# Reading a nanobody interface, mutation by mutation

Our target is the ferredoxin component of carbazole 1,9a-dioxygenase, a bacterial electron carrier. The site is a patch of loops, strands and helical turns, with acidic and basic side chains around a proline and two cysteines.

Here is the target: MTVAEHTIHFLCRTSDVPHGCAKRVELAGRAPVAVFNLDGRFHVTDDTCTHGEASLCDGEIDGEVVECPFHQGAFDIRTGKAVGAPCIVDLKTYAVVVEDDAVGIRIAD

And here is our starting nanobody: EVQLVESGGGVVQPGRSLRLSCAASGFLLSFYIMHWVRQAPGKGLEWIGNISRRGRTHYNPSLKSLVTISRDDSTNTLYLQMNSLRAEDTAIYYCARYNPYGTGFGGAFDSWGKGTLVTVSS

The two are predicted to dock like this:
């Protein structure tokens, strides 16, 4: 039996994502993630909209909500909760670690 | 060819206002998140703010009451209005195009202008 371990995966520097912006980050062997900067607080979700295959890093950010660029749905960036139709399936979110100027996530291998 | 050309810099007295322009060619400003950034002599880059594709603005909290970013889509021109200028606002001012898909070292921006110098001096 293998015990699951959590690893911190480096994503980007804090300066790579200006306020009110998102950045797509590719992870080897995993779906890409979107890194959001909400007024100096970083949040990470899956980048792919759960309704369609639109990239959320291209979405319009309004406060703590990102709008899917192609399907008019929306998600709460902090929680991943779908908050606007037609999106009804929540986004996966990730535990964020910010140390010095590095943004990472804690995920199970 | 993507180009960004800043203009409107110059020498101004403290307390005055100044509007900078950024003329874009080779792309439409409304398709990108556009930013203003400045660099004072001997210092690093300081982010001023941005304007989203739908026209929402976000500002550096330390500058929020002093600056306004706007965009004129009919002329494809980005603006920075600065009020109550102080000596510490002396800097080269740049507009920049944000790329959320970018790769490479630390680069959030895939296009920059050459900048326009603002000198606040009595």
């Amino acid at each position: 039996m293998t015990v699951a371990e959590h690893t911190i995966h480096f994503l980007c520097r804090t300066s790579d994502v200006p306020h009110g912006c998102a950045k797509r980050v590719e992870l080897a062997g995993r779906a890409p993630v979107a890194v959001f900067n909400l007024d100096g607080r970083f949040h990470v979700t899956d980048d792919t909209c759960t309704h369609g295959e639109a990239s959320l890093c291209d979405g319009e950010i309004d406060g703590e909500v990102v709008e899917c660029p192609f399907h008019q749905g929306a998600f709460d960036i902090r929680t991943g909760k779908a908050v606007g139709a037609p999106c009804i399936v929540d986004l996966k979110t990730y535990a964020v670690v910010v140390e010095d100027d590095a943004v990472g996530i804690r995920i199970a291998d | 060819e993507v180009q960004l050309v800043e203009s409107g810099g110059g020498v101004v007295q403290p307390g005055r206002s100044l509007r900078l322009s950024c003329a874009a060619s080779g792309f439409l400003l409304s398709f990108y998140i556009m930013h203003w950034v400045r660099q004072a002599p001997g210092k690093g880059l300081e982010w001023i703010g941005n304007i989203s594709r739908r026209g929402r603005t976000h500002y550096n909290p330390s500058l929020k009451s002093l600056v306004t970013i706007s965009r004129d889509d009919s002329t494809n021109t980005l603006y920075l209005q600065m009020n109550s200028l102080r000596a510490e606002d002396t800097a080269i001012y740049y507009c920049a195009r944000y790329n959320p898909y970018g790769t490479g070292f630390g680069g959030a921006f895939d296009s920059w202008g050459k900048g326009t110098l603002v000198t606040v001096s009595s």

Numbering runs sequentially along each chain, with no antibody scheme. The binder's CDR2 faces the target's acidic Asp58, Glu60, Asp62 and Glu67, while CDR3 lies along the strand bearing Lys23 and Arg24. Each step mutates the best binder so far, which we call the reference. All structures and outcomes here are model predictions, untested by experiment.

## 1. Positions 52 and 100

The thing to know about Ser52 to Ala with Pro100 to Ile is that the pair weakens the predicted interaction. Alanine cannot keep serine's hydrogen bond to the target's Glu60, and isoleucine gives up proline's contact with Cys57. New backbone hydrogen bonds from CDR3 apparently do not compensate.

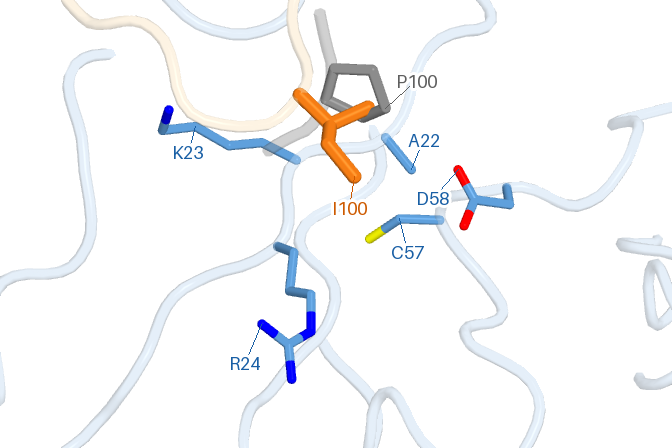
Pro100 to Ile near target Lys23, Arg24 and Cys57, with the old side chain gray, the new one orange and target residues blue. Dashes in these pictures mark polar contacts in a single prediction; the text follows the consensus of the predictions, so the two can differ.

## 2. Positions 35 and 101

Under His35 to Phe and Tyr101 to Glu, predicted affinity goes down. Phe35 still meets the target's Pro18. Glu101 forms a salt bridge with the target's Arg24 but abandons Ser55, Cys57 and Asp58, which is probably a poor trade.

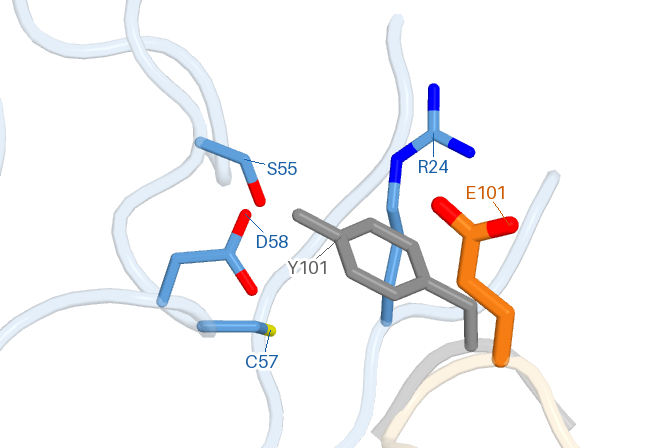
Tyr101 to Glu beside target Arg24, Ser55, Cys57 and Asp58.

## 3. Positions 50 and 56

Should Asn50 to Leu and Arg56 to Tyr be adopted, we expect the target to be held more weakly. Leucine loses the hydrogen bond to the target's His19 backbone, and neutral tyrosine loses the salt bridges to Glu60 and Asp62. We cannot separate their effects.

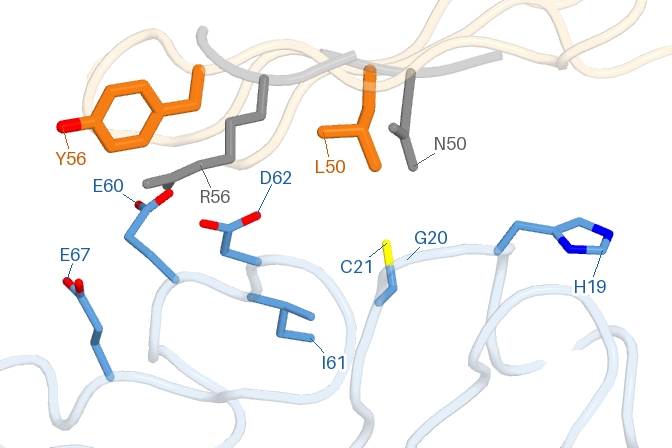
Asn50 to Leu and Arg56 to Tyr, with target His19, Glu60 and Asp62.

## 4. Positions 35 and 102

Our calculations indicate that His35 to Tyr with Gly102 to Glu strongly disfavors complex formation. In the reference, His35 rests against the target's Pro18, and the Gly102 backbone hydrogen-bonds to Lys23. The mutant cannot be placed reliably, so its contacts offer no explanation.

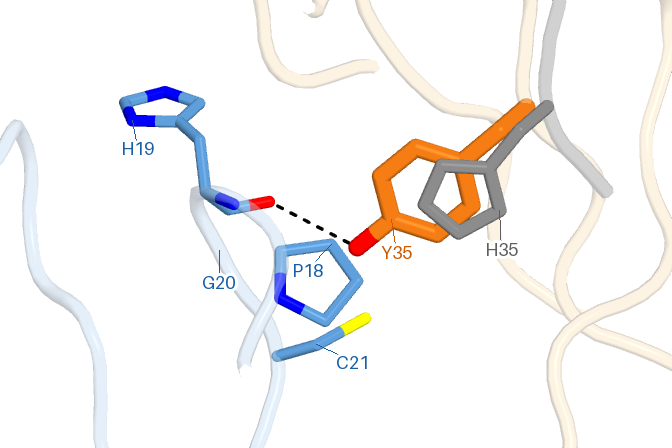
His35 to Tyr alongside target Pro18 through Cys21.

## 5. Positions 54 and 56

What to know about Arg54 to Phe with Arg56 to Thr is that the modelled interaction weakens. The arginines pair with the target's Glu60, Asp62 and Glu67. Removing this much positive charge plausibly hurts, though the mutant's placement is too uncertain to tell.

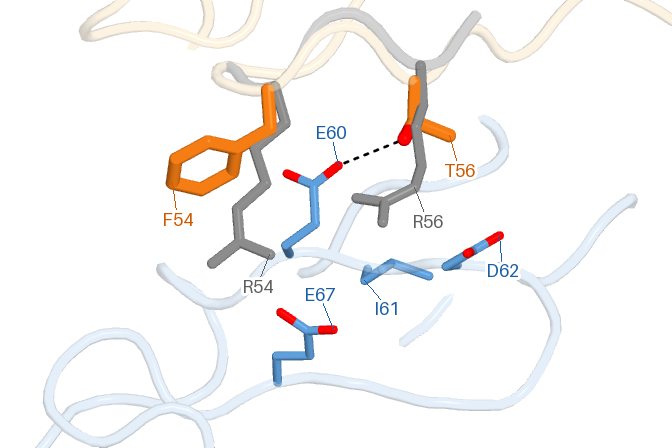
Arg54 to Phe and Arg56 to Thr, with target Glu60, Asp62 and Glu67.

## 6. Positions 52 and 108

Under Ser52 to Ala and Ala108 to Arg, computed affinity falls sharply. The hydroxyl that bonds to the target's Glu60 disappears, and a long side chain replaces a small one lying against Asp16 and Pro18. Crowding is possible, but we have no trustworthy structure to check.

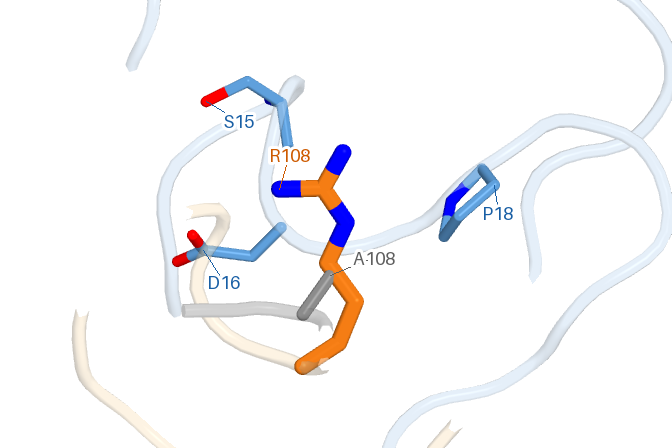
Ala108 to Arg near target Ser15, Asp16 and Pro18.

## 7. Positions 100 and 101

Adopt Pro100 to Lys and Tyr101 to Leu, and the predicted hold on the target loosens. Lys100 keeps proline's contacts and adds a salt bridge to the target's Asp58. Leu101, however, reaches only the target's Arg24, so losing tyrosine's wider footprint may outweigh that gain.

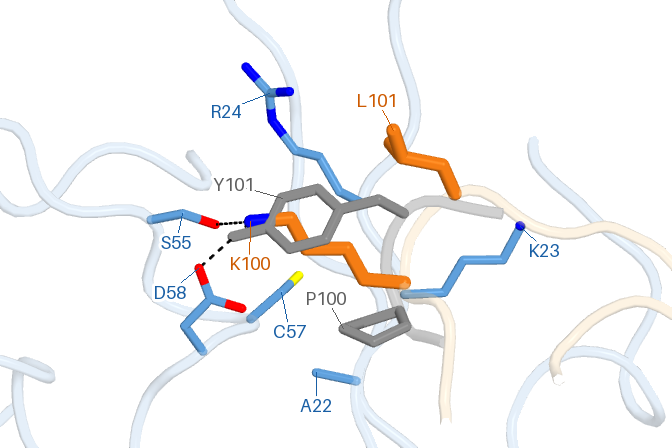
Pro100 to Lys and Tyr101 to Leu, with target Arg24, Ser55, Cys57 and Asp58.

## 8. Positions 54 and 107

The calculations indicate that Arg54 to Lys with Gly107 to Ala favors complex formation, and this becomes our reference. Lysine meets the target's Glu60 and Glu67 just as arginine does. Glycine grazes the target's Asp16, while alanine makes no lasting contact. The contacts do not explain the gain.

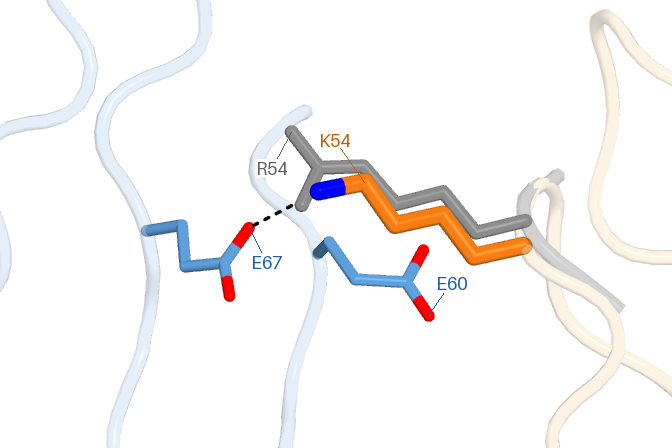
Arg54 to Lys beside target Glu60 and Glu67.

## 9. Positions 56 and 101

The point about Arg56 to Ile with Tyr101 to Phe is that the predicted interaction hardly changes, so the reference stays. Ile56 touches the target's Asp62 without salt bridges. Phe101 loses the hydrogen bond to the target's Ser55 but covers the same residues as tyrosine. Those polar links seem dispensable here.

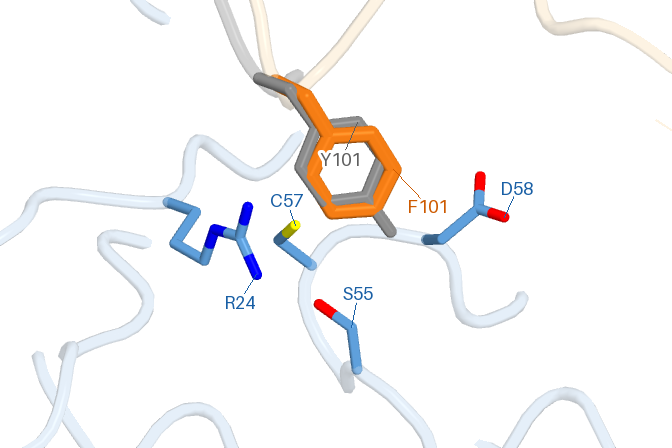
Tyr101 to Phe among target Arg24, Ser55, Cys57 and Asp58.

## 10. Positions 33 and 100

Under Ile33 to Phe and Pro100 to Asp, predicted affinity drops steeply. The original residues sit against the target's Cys21 and Cys57, respectively. Extra bulk, or a negative charge near the target's Asp58, could be responsible, but the model settles on no dependable arrangement.

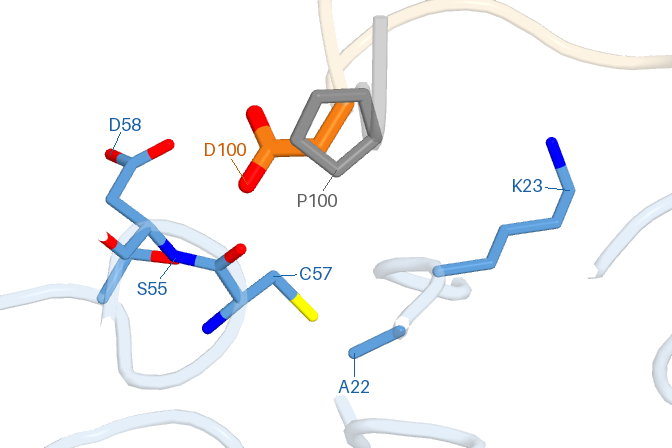
Pro100 to Asp near target Lys23, Cys57 and Asp58.

## 11. Positions 33 and 54

Should we take Ile33 to Gln and Lys54 to Tyr, the expected grip is weaker. Glutamine only brushes the target's Cys21, and tyrosine forfeits the salt bridge to Glu67. The binder's Asn50 also loses its bond to the target's His19. Any of these losses may contribute.

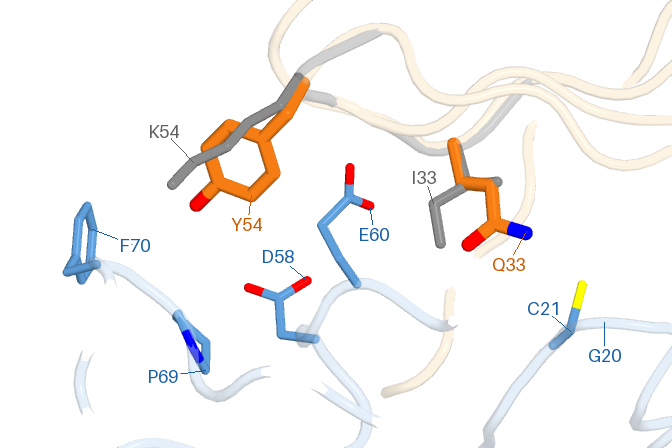
Ile33 to Gln and Lys54 to Tyr near target Cys21 and Glu60, with the old binder laid onto the new pose.

## 12. Position 52

Our calculations indicate that Ser52 to Gln disfavors complex formation. Here we have a mutation on its own. Glutamine bonds to the backbone of the target's Ile61, giving up serine's bond to Glu60. Neighboring binder residues gain contacts too, yet the short hydroxyl apparently fits better.

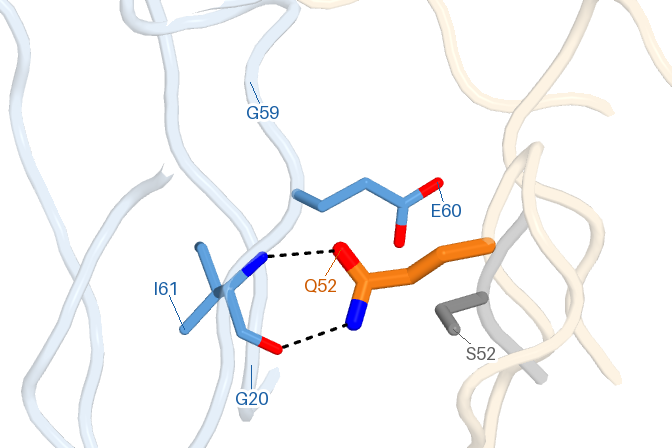
Ser52 to Gln beside target Glu60 and Ile61.

## 13. Position 102

The thing to know about Gly102 to Thr is that it strengthens the predicted interaction, so we carry it forward. Threonine keeps the backbone hydrogen bond to the target's Lys23 and engages that residue with its hydroxyl too. It may also steady the loop, being less flexible than glycine.

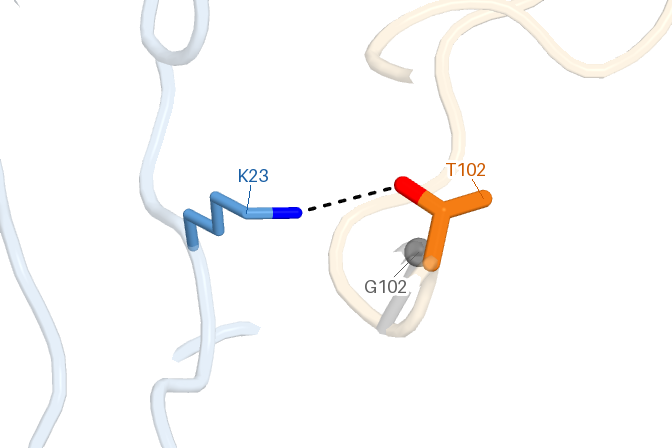
Gly102 to Thr next to target Lys23.

## 14. Positions 53 and 101

Under Arg53 to Met and Tyr101 to Arg, modelled affinity goes up, and both mutations join the reference. The salt bridge to the target's Asp58 passes from binder position 53 to Arg101, which keeps the hydrogen bond to Ser55. The backbones of Met53 and Lys54 now bond to the target's Glu60. Together, these changes seem to outweigh placing a positive charge near the target's Arg24.

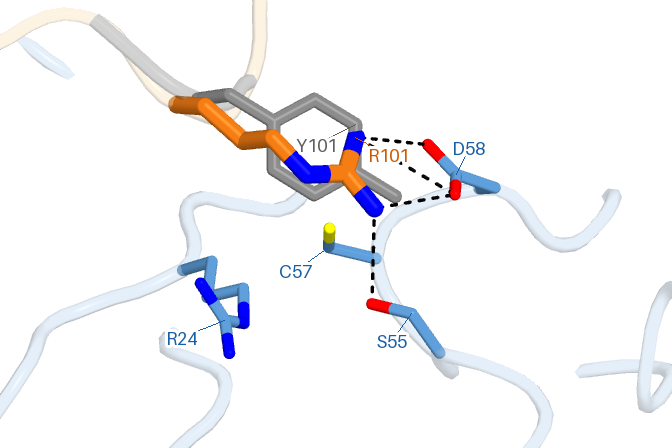
Tyr101 to Arg with target Arg24, Ser55, Cys57 and Asp58.

## 15. Positions 33 and 101

Should Ile33 to Leu and Arg101 to Lys be adopted, the target is predicted to be held more weakly. Leucine still touches the target's Cys21, and lysine still pairs with Asp58. But the hydrogen bond to Ser55 goes, suggesting that arginine's branched tip offers more than charge.

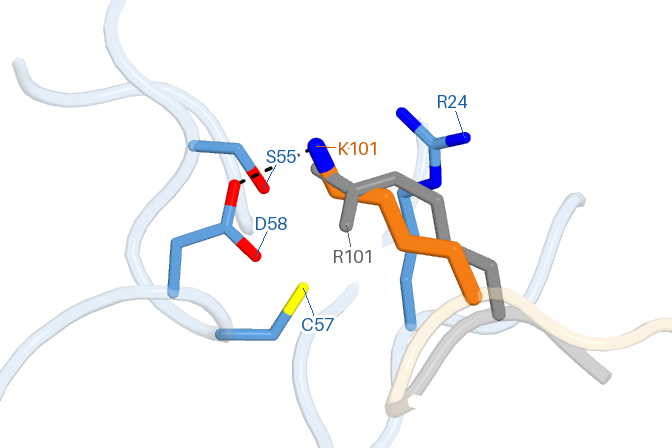
Arg101 to Lys near target Arg24, Ser55, Cys57 and Asp58.

## 16. Positions 103 and 105

Our calculations indicate that Thr103 to Glu with Phe105 to Tyr is roughly neutral toward complex formation, and neither is kept. Position 103 loses a glancing contact with the target's Lys23, while the ring at 105 shifts from the target's Arg13 to Phe10. This edge of the interface looks tolerant.

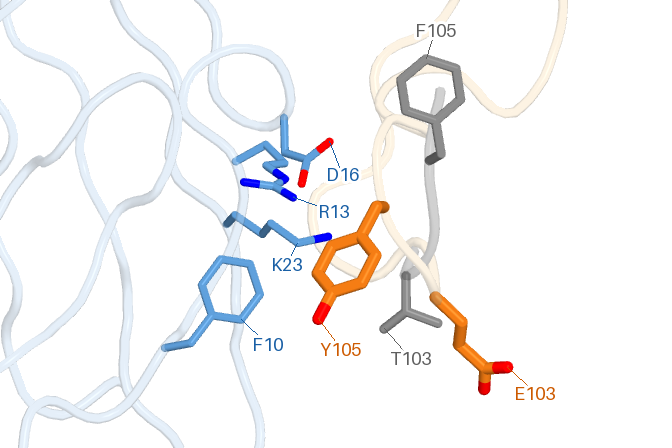
Thr103 to Glu and Phe105 to Tyr, with target Phe10, Arg13 and Lys23.

## What this target wants

Our best design carries Arg53 to Met, Arg54 to Lys, Tyr101 to Arg, Gly102 to Thr and Gly107 to Ala. It is predicted to bind far better than the start, with a confidently modelled interface.

Here is its sequence: EVQLVESGGGVVQPGRSLRLSCAASGFLLSFYIMHWVRQAPGKGLEWIGNISMKGRTHYNPSLKSLVTISRDDSTNTLYLQMNSLRAEDTAIYYCARYNPRTTGFGAAFDSWGKGTLVTVSS

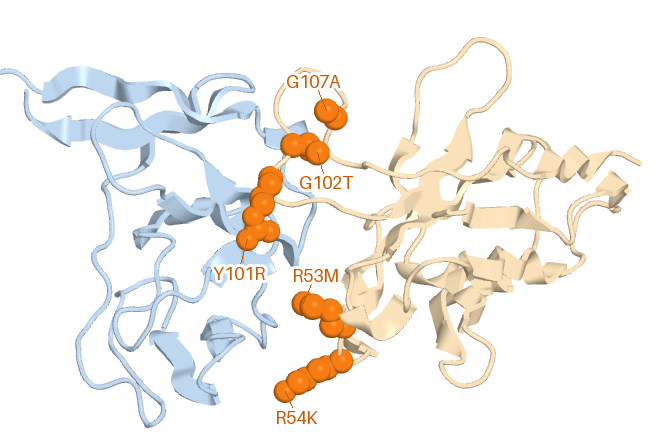
The final complex, with the target pale blue, the binder pale orange and side chains that differ from the start as orange spheres.

In CDR2, the predictions favor a small hydrogen-bonding serine at 52 for the target's Glu60, and a positive side chain at 54 for its Glu67. The binder's Arg56 also pairs with this acidic patch, though its charge appears negotiable.

In CDR3, they favor threonine at 102, although only its backbone bond to the target's Lys23 persists in the final model. At 101, they favor a side chain spanning the target's Arg24, Ser55 and Asp58: arginine, in company with Met53, or otherwise an aromatic ring. Designs with glutamate, leucine or lysine there lose touch with Ser55 and fare worse.

Around the target's Pro18 to Ala22, the modelled interface rests on the binder's Ile33, His35, Trp47, Asn50, His58 and Tyr98. The predictions lean against replacing Ile33, Asn50 or Pro100, or enlarging His35 or Ala108, though each warning comes from paired mutations. Overall, they favor preserving that close packing and meeting the acidic patch with well-placed hydrogen bonds and positive charge.